# Reshaping a nanobody's loops against Cas2

The starting design is a 119-residue nanobody that finds no well-defined position on its target, the CRISPR-associated protein Cas2 from Campylobacterales. All complexes here are modeled, and all binding outcomes are predictions drawn from them, not measurements.

Target sequence: MENIELVVILDVENLKDKEKFEKHLKKEGFNIVPEEEFVYTGISSTTTFSTKAYILEVFKKGLQKTEFDSCNMVFLLNETPYPPYIYDKTTNDFEEVK

Starting nanobody: EVQLVESGGGLVQPGRSLTLSCAASGFTVISYRMGWYRQAPGKQRELVAAILAVRPRYADSVKGRFTISRDNAKNSIYLQMNSLRPEDTALYYCARTLSSGSSSPNAVWGQGTQVTVSS

The predicted pose of the binder on its target:
């Protein structure tokens, strides 16, 4: 089974408790990229479909543990880019930018 | 394979406008943080403007004068520079970065295009 290498890049405004957010991400298997702000990596051993769903759920739950004003997210699976996402505060979920 | 090519630099008088262009190949600009950086002689490279998803960000020194934009169909980003000042003189770089830091070790840089603002 080949692993999927993940890179997740966030543009987040006014995240009140970054430590709590990042503690959640580390618990879920994401690593902080040294000397980059809001850039995370991980490894997945499942399908690209399941990996994408996992990223969206983990980052949503992490953000919901704290206060923040806005968040945009992009990610790559094995260097393959996916459409960006915007956190929609009215639905409390990430929405794909089309 | 991954390539960024800047164009549109030149010599202009103060108060005039220029538009910089950056064509990307080997990757899709919508999926990354894209930005414009500049480096004046004897200074460190500094962020000018960046865009991730739909949100632009600007250095304080250029807010209200410069506008970053992205054309996904052309896989390109642009920098509209209005009300140019002599202190805007610099080599301007297009970059694909992970964060907004000018020292990002994972950044991909273009060759740069010179902007000179002089009367």
């Amino acid at each position: 089974m080949e692993n999927i290498e993940l890179v997740v890049i966030l543009d987040v405004e006014n995240l009140k408790d970054k430590e709590k957010f990042e503690k959640h991400l580390k618990k879920e298997g994401f690593n902080i990229v040294p000397e980059e702000e809001f850039v995370y990596t991980g490894i997945s051993s499942t399908t690209t479909f399941s990996t994408k769903a996992y990223i969206l759920e983990v980052f949503k739950k992490g953000l919901q543990k704290t206060e923040f004003d806005s968040c945009n997210m992009v990610f790559l699976l094995n260097e393959t880019p996916y459409p960006p996402y915007i956190y929609d505060k009215t639905t409390n979920d990430f929405e794909e930018v089309k | 394979e991954v390539q960024l090519v800047e164009s549109g630099g030149g010599l202009v008088q103060p108060g005039r406008s220029l538009t910089l262009s950056c064509a990307a190949s080997g990757f899709t600009v919508i999926s990354y943080r894209m930005g414009w950086y500049r480096q004046a002689p004897g200074k460190q490279r500094e962020l000018v403007a960046a865009i991730l998803a739909v949100r632009p960000r600007y250095a304080d020194s250029v807010k209200g004068r410069f506008t970053i934009s992205r054309d996904n169909a052309k896989n390109s980003i642009y920098l509209q520079m209005n009300s140019l000042r002599p202190e805007d003189t610099a080599l301007y770089y297009c970059a694909r970065t992970l964060s907004s830091g000018s020292s990002s070790p994972n950044a991909v840089w273009g060759q740069g295009t010179q902007v000179t603002v002089s009367s």

Numbering runs sequentially along each chain, not by an antibody scheme. Cas2 residues are labeled "target"; all others belong to the nanobody, whose binding loops are CDR1, CDR2 and CDR3. Each trial modifies the baseline, meaning the best design so far.

## Trial 1: Ser31Asp + Ser103Gly

Ser31 in CDR1 becomes acidic, and Ser103 in CDR3 loses its side chain. Neither serine has assignable contacts. One would expect this variant to bind more weakly than the baseline. It also lacks a reliable position, so contacts cannot explain the decline, and both serines stay.

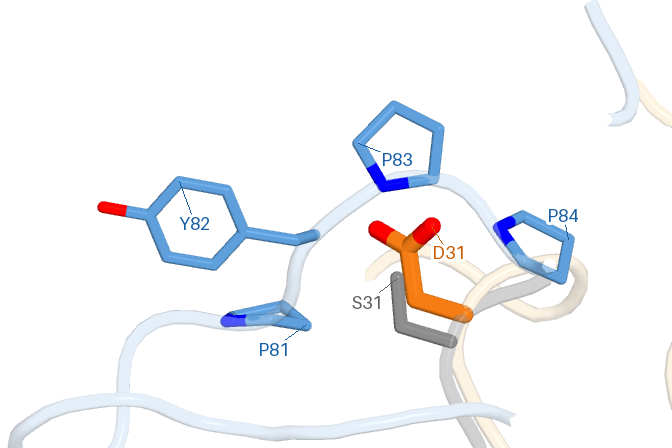
Ser31Asp near target Pro81 to Pro84, with the old side chain gray, the new one orange and target residues blue. Dashes in these pictures mark polar contacts in a single prediction; only those that persist from model to model count as bonds in the text.

## Trial 2: Ser31Trp

The same serine, still without known partners, becomes a large aromatic residue. On assessment, the variant is predicted to underperform the baseline. Its placement remains uncertain and offers no structural explanation. The starting design stands.

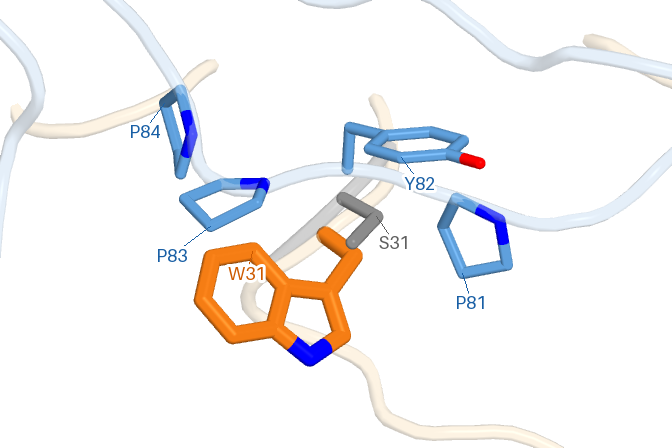
Ser31Trp beside target Pro81, Tyr82, Pro83 and Pro84.

## Trial 3: Arg55Gln + Gly101Asn

Arg55 in CDR2 loses its charge, and Gly101 in CDR3 gains an amide. Neither has defined contacts beforehand. The pair is worth a look because it improves predicted binding, and it becomes the baseline.

The nanobody now settles into place. Asn101 hydrogen-bonds to the backbone of target Glu35, while Gln55 grazes target Asp11 and Asn72. The new bond, a less flexible CDR3 or the removal of arginine could each help; this trial cannot separate them.

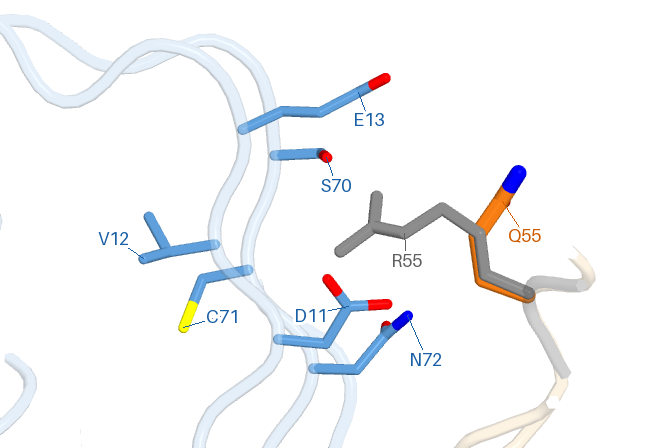
Arg55Gln with target Asp11, Glu13 and Asn72.

## Trial 4: Ser31Trp

Tryptophan replaces Ser31, which now rests against target Pro81. In summary, predicted binding moves sharply downward. The model no longer places the nanobody reliably, perhaps because the bulky ring does not fit this arrangement of the loops. The baseline is unchanged.

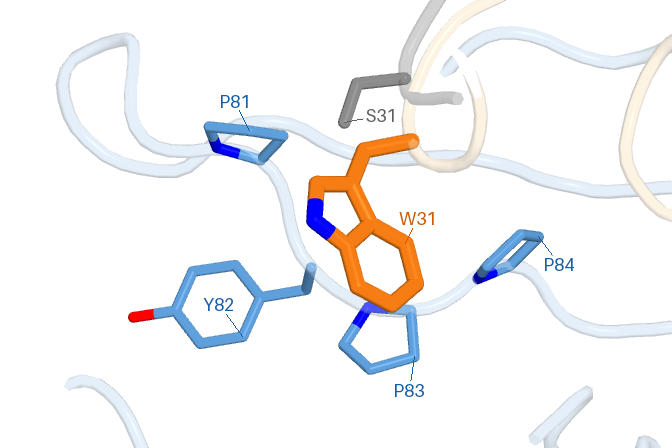
Ser31Trp at the target loop spanning Pro81 to Pro84.

## Trial 5: Ser31Trp + Val54Thr + Ser100Asp

Ser31 touches target Pro81, Val54 in CDR2 lies against target Ile86 and Val97, and Ser100 in CDR3 brushes target Glu37. One would expect the triple variant to bind more tightly than the baseline, and all three substitutions carry forward.

Trp31 retains target Pro81, Thr54 retains only target Ile86, and Asp100 has no consistent partner. Elsewhere, Tyr32 reaches target Pro81, and Ile30 leaves target Pro84. Leu52 gives up target Ile9 and Leu10 but gains packing and a backbone hydrogen bond with target Asn72. Since tryptophan alone fares badly, one or both companions probably permit a shift that accommodates it.

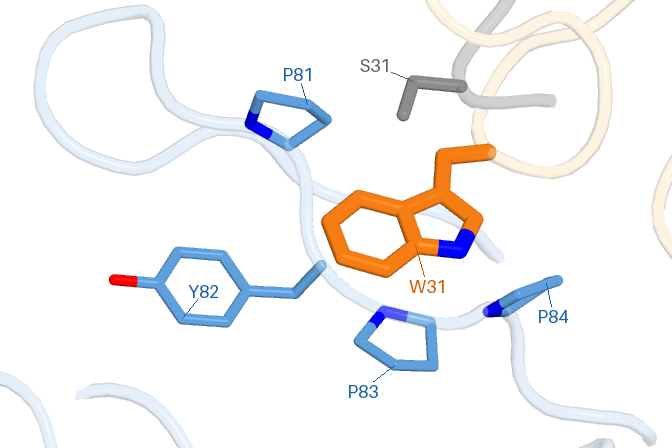
Ser31Trp alongside target Pro81, Tyr82, Pro83 and Pro84.

## Trial 6: Leu52Tyr

Leu52 in CDR2 lies across two target strands, touching Asp11, Asn72, Met73 and Val74. Assessed with tyrosine there, the binder is predicted to underperform the baseline by a wide margin. No dependable complex emerges, suggesting that the longer, rigid ring crowds this site. Leucine stays.

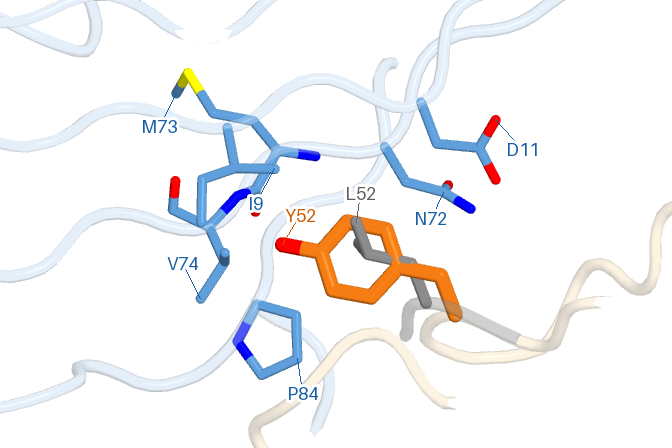
Leu52Tyr among target Ile9, Asp11, Asn72, Met73 and Val74.

## Trial 7: Ser99Tyr

Ser99 in CDR3 hydrogen-bonds to target Glu36 and lies against both it and target Glu37. Its replacement by tyrosine deserves attention because it greatly improves predicted binding. This variant becomes the baseline.

Tyr99 forgoes the hydrogen bond and spreads over target Val33, Glu36 and Val39, probably covering nonpolar surface that serine cannot reach. Leu52 also regains target Ile9 and Leu10, and Thr54 hydrogen-bonds to target Asn72. These gains apparently outweigh the packing lost between Ala53 and target Ile86, Arg57 and target Glu13, and Leu98 and target Glu36.

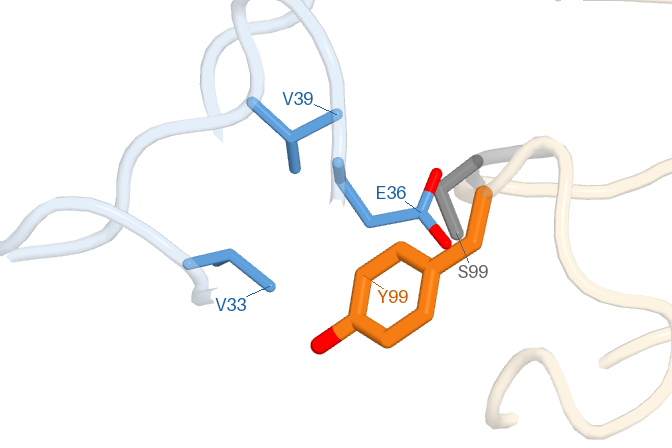
Ser99Tyr with target Val33, Glu36 and Val39, the earlier binder overlaid on the variant's pose.

## Trial 8: Leu52Ile + Asn101Tyr

Leu52 now spans target Ile9 to Asp11 and Asn72 to Val74, while Asn101 makes a backbone hydrogen bond with target Glu36. With both replaced, the direction of predicted binding is steeply downward. The nanobody's position becomes uncertain, and the pair is discarded. Isoleucine's branch next to the backbone, tyrosine's bulk or both may be responsible.

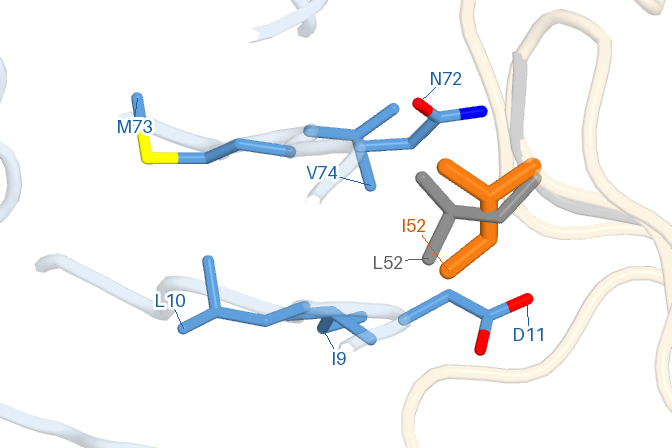
Leu52Ile with target Ile9 to Asp11 and Asn72 to Val74.

## Trial 9: Arg57Lys + Leu98Ile

Both substitutions are conservative. Arg57 in CDR2 skims target Asp11, and Leu98 in CDR3 rests on target Ile9. One would expect the variant to bind far more weakly than the baseline, so it is set aside.

Lys57 still skims target Asp11, and Ile98 touches target Ile9 and Leu76. However, Tyr32 loses target Leu76 and Leu52 loses target Leu10. Isoleucine may displace its neighbors, but these modest changes do not fully explain so large a decline.

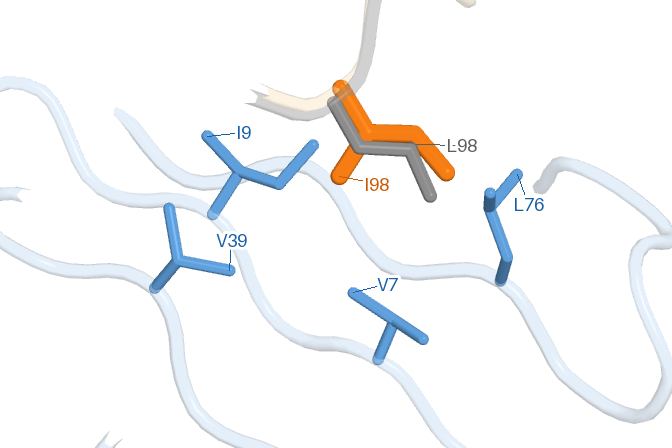
Leu98Ile near target Val7, Ile9, Val39 and Leu76.

## Trial 10: Leu98Val

Leu98 alone changes, shortening the side chain that meets target Ile9. The assessment predicts a binder that falls far short of the baseline. It has no reliable placement, plausibly because valine lacks leucine's reach and branches closer to the backbone. Leu98 remains.

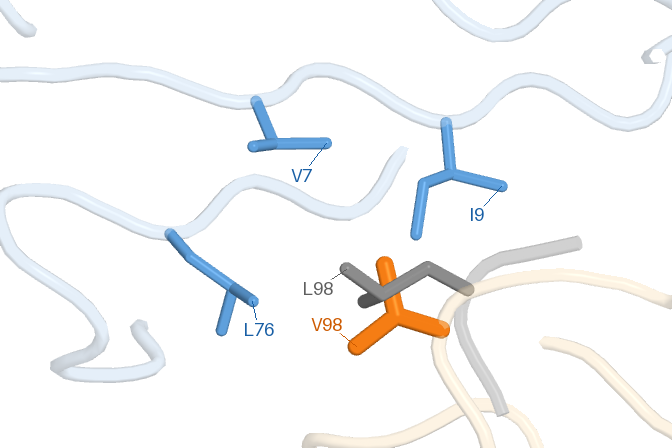
Leu98Val with target Val7, Ile9 and Leu76.

## Trial 11: Trp31Ser + Thr54Val + Gln55Arg

Three positions revert to their starting residues. Trp31 covers target Pro81, Tyr82 and Pro83; Thr54 touches target Ile86 and hydrogen-bonds to target Asn72; Gln55 meets target Asp11, Glu13 and Asn72. The combination is instructive because it severely impairs predicted binding, and it is not kept.

Ser31 holds only target Pro81, Val54 cannot make the side-chain hydrogen bond, and Leu52 loses target Met73. Arg55 forms salt bridges with target Asp11 and Glu13, yet these do not rescue the design. Any of the three reversions could contribute to the loss.

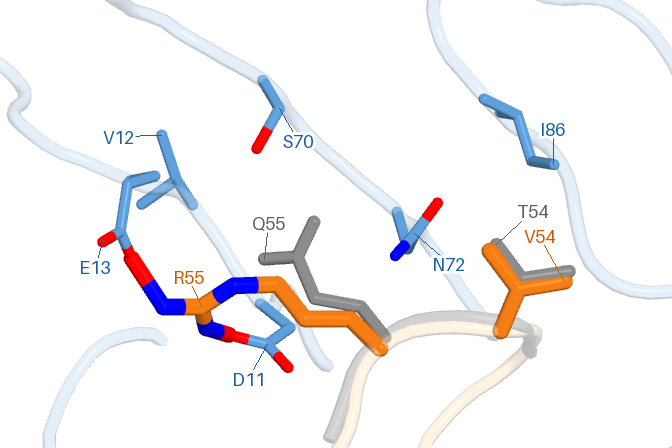
Thr54Val + Gln55Arg with target Asp11, Glu13, Asn72 and Ile86.

## Trial 12: Trp31Met + Tyr99Val

Two aromatic residues become smaller: Trp31, on target Pro81 to Pro83, and Tyr99, on target Val33, Glu36 and Val39. In short, predicted binding drops markedly. No clear binding position survives. Hydrophobic character alone may not replace a broad ring at one or both sites, and both aromatics stay.

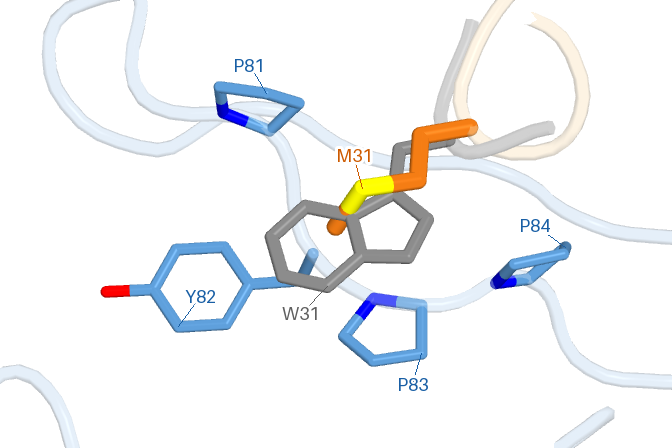
Trp31Met beside target Pro81 to Pro84.

## Trial 13: Asp100Arg

Asp100 now makes a backbone hydrogen bond with target Glu36, although their negative charges lie close together. Arginine reverses the charge on the binder's side. One would expect this variant to bind much more weakly than the baseline.

The model yields no trustworthy complex, so Asp100 remains. Charge pairing alone would suggest the opposite result; perhaps aspartate supports the loop's shape, or arginine is too large.

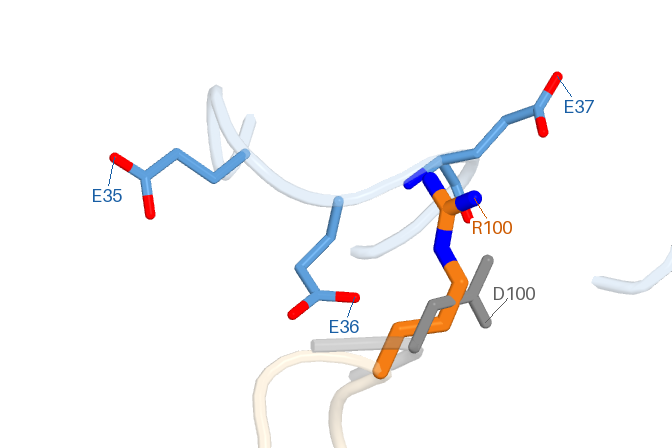
Asp100Arg near target Glu35, Glu36 and Glu37.

## Trial 14: Gln55Arg + Leu98Ser + Tyr99Ser

Gln55 lies against target Asp11, Glu13 and Asn72, while Leu98 and Tyr99 together cover target Ile9, Val33, Glu36 and Val39. Assessed with all three replaced, the binder is predicted to underperform the baseline severely. It loses its defined position and is dropped. The serines probably leave nonpolar surface uncovered, though arginine may share the blame.

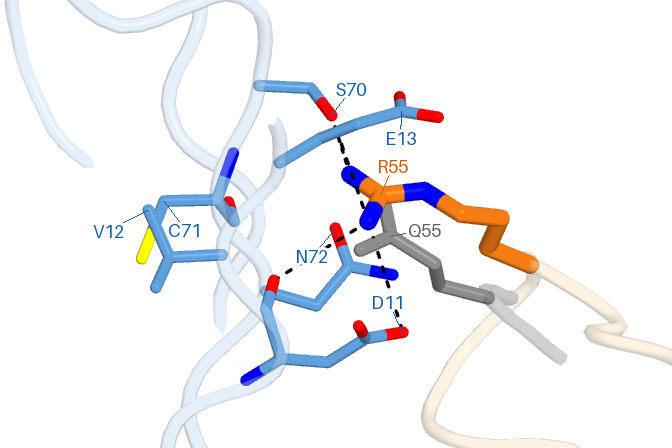
Gln55Arg with target Asp11 to Glu13 and Ser70 to Asn72.

## Trial 15: Pro56Tyr

Pro56 in CDR2 makes only glancing contact with target Asp11. Tyrosine here is worth examining because it strongly impairs predicted binding. The variant cannot be placed with confidence, and proline stays. Its ring restricts the backbone and may thereby position the neighboring residues that do grip the target.

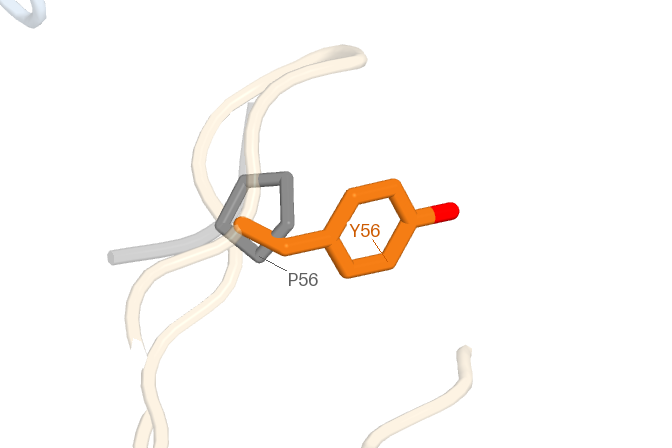
Pro56Tyr, with no target residue near enough to be drawn.

## Trial 16: Gln55Arg

This time Gln55, against target Asp11, Glu13 and Asn72, changes alone. The predicted direction for binding is sharply downward, so glutamine is retained.

Arg55 still touches both acidic residues and forms a salt bridge with target Asp11, but it leaves target Asn72. Leu52 also loses target Leu10, and Thr54 loses target Ile86. Accommodating the longer side chain seems to cost more in CDR2 packing than the salt bridge repays.

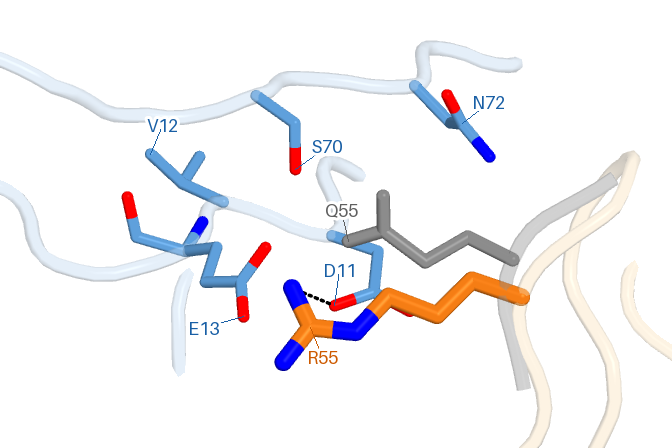
Gln55Arg beside target Asp11, Glu13 and Asn72.

## Trial 17: Ile30Phe + Tyr32Val + Gln55Tyr

In CDR1, Ile30 lightly brushes target Pro84 and Val97, and Tyr32 rests on target Leu76 and Pro81. Gln55 meets target Asp11, Glu13 and Asn72. One would expect the variant to bind far more weakly than the baseline. It has no settled position and is discarded. Lost packing at position 32 and crowding by either new ring are all plausible causes.

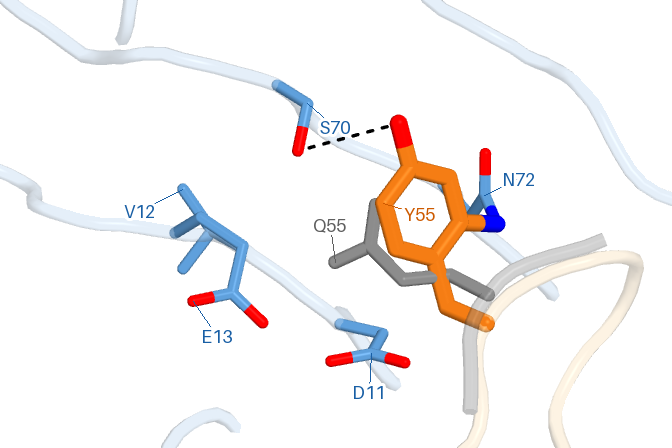
Gln55Tyr with target Asp11, Glu13 and Asn72.

## Trial 18: Thr54Leu + Arg57Leu

Leucine replaces both Thr54, which hydrogen-bonds to target Asn72 and touches target Ile86, and Arg57, which grazes target Asp11. On assessment, predicted binding lies far below the baseline's. The complex becomes ill-defined, and neither substitution is kept. Leucine cannot supply threonine's hydrogen bond or arginine's charge, and either loss could matter.

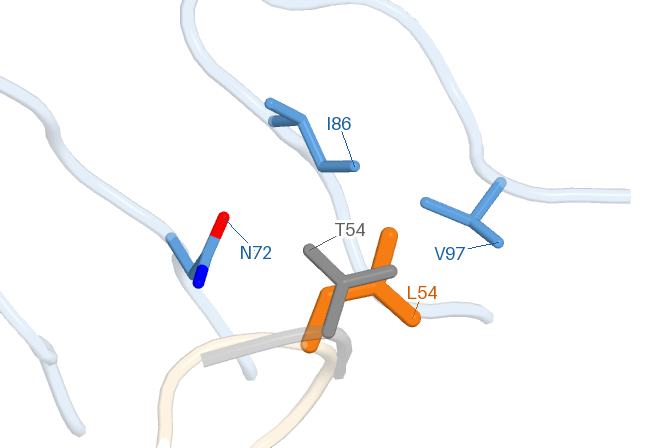
Thr54Leu near target Asn72, Ile86 and Val97.

## Trial 19: Tyr99Ile + Asn106Ser

Tyr99 covers target Val33, Glu36 and Val39, whereas Asn106, farther along CDR3, only just reaches target Glu79. The pair merits a look because it greatly weakens predicted binding. No reliable placement remains, and the baseline stands. Losing the ring is the likelier cause, given its broader contact, but the trial does not isolate it.

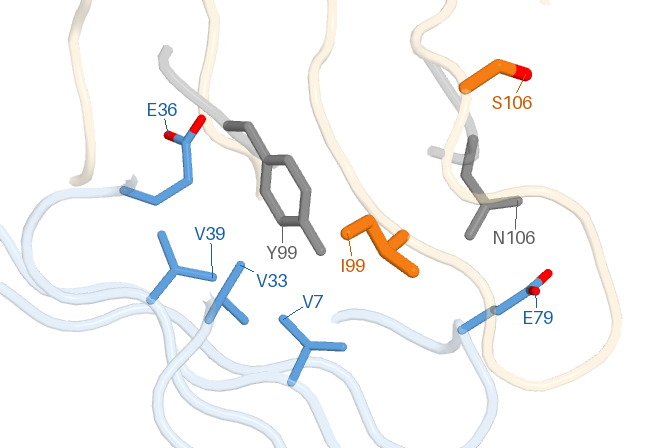
Tyr99Ile + Asn106Ser with target Val33, Glu36, Val39 and Glu79, the variant overlaid on the earlier design's pose.

## The resulting design and what Cas2 favors

The best design is that of trial 7, carrying Ser31Trp + Val54Thr + Arg55Gln + Ser99Tyr + Ser100Asp + Gly101Asn. Its interface is confidently modeled, and its predicted binding far exceeds that of the start.

Final nanobody: EVQLVESGGGLVQPGRSLTLSCAASGFTVIWYRMGWYRQAPGKQRELVAAILATQPRYADSVKGRFTISRDNAKNSIYLQMNSLRPEDTALYYCARTLYDNSSSPNAVWGQGTQVTVSS

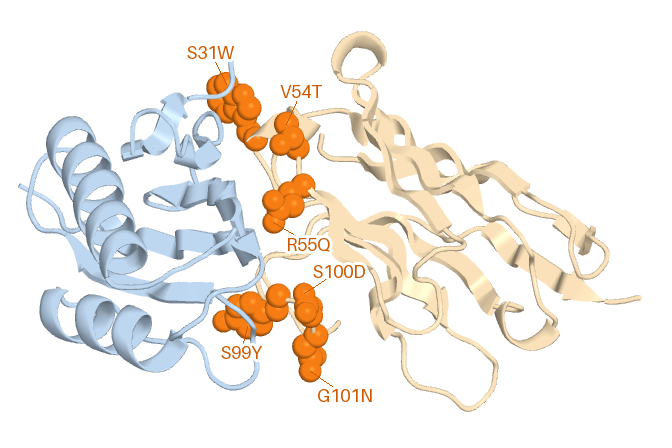
The whole final complex, with Cas2 pale blue, the nanobody pale orange and side chains that differ from the start as orange spheres.

The predictions favor leucines on the target's strands and aromatic rings around them. Leu52 spans target Ile9 to Asp11 and Asn72 to Val74, and Leu98 joins it at target Ile9. Trp31 covers target Pro81 to Pro83, while Tyr32 links target Leu76 and Pro81. Tyr99, on target Val33, Glu36 and Val39, provides the only gain traced to a single substitution.

Around target Asn72, the favored side chains are uncharged: a small Ala53, a hydrogen-bonding Thr54 and a polar Gln55. Asp100 and Asn101 engage target Glu36 through backbone hydrogen bonds, and Pro56 is worth preserving despite its slight contact.

The predictions argue against arginine at position 55 or 100, however inviting the acidic surface looks, and against tyrosine at 52 or valine at 98. Every combination that removes the ring at 31, 32 or 99 also fares poorly, although Trp31 is accepted only with accompanying substitutions. In these models, Cas2 appears to favor closely fitted shapes over added positive charge.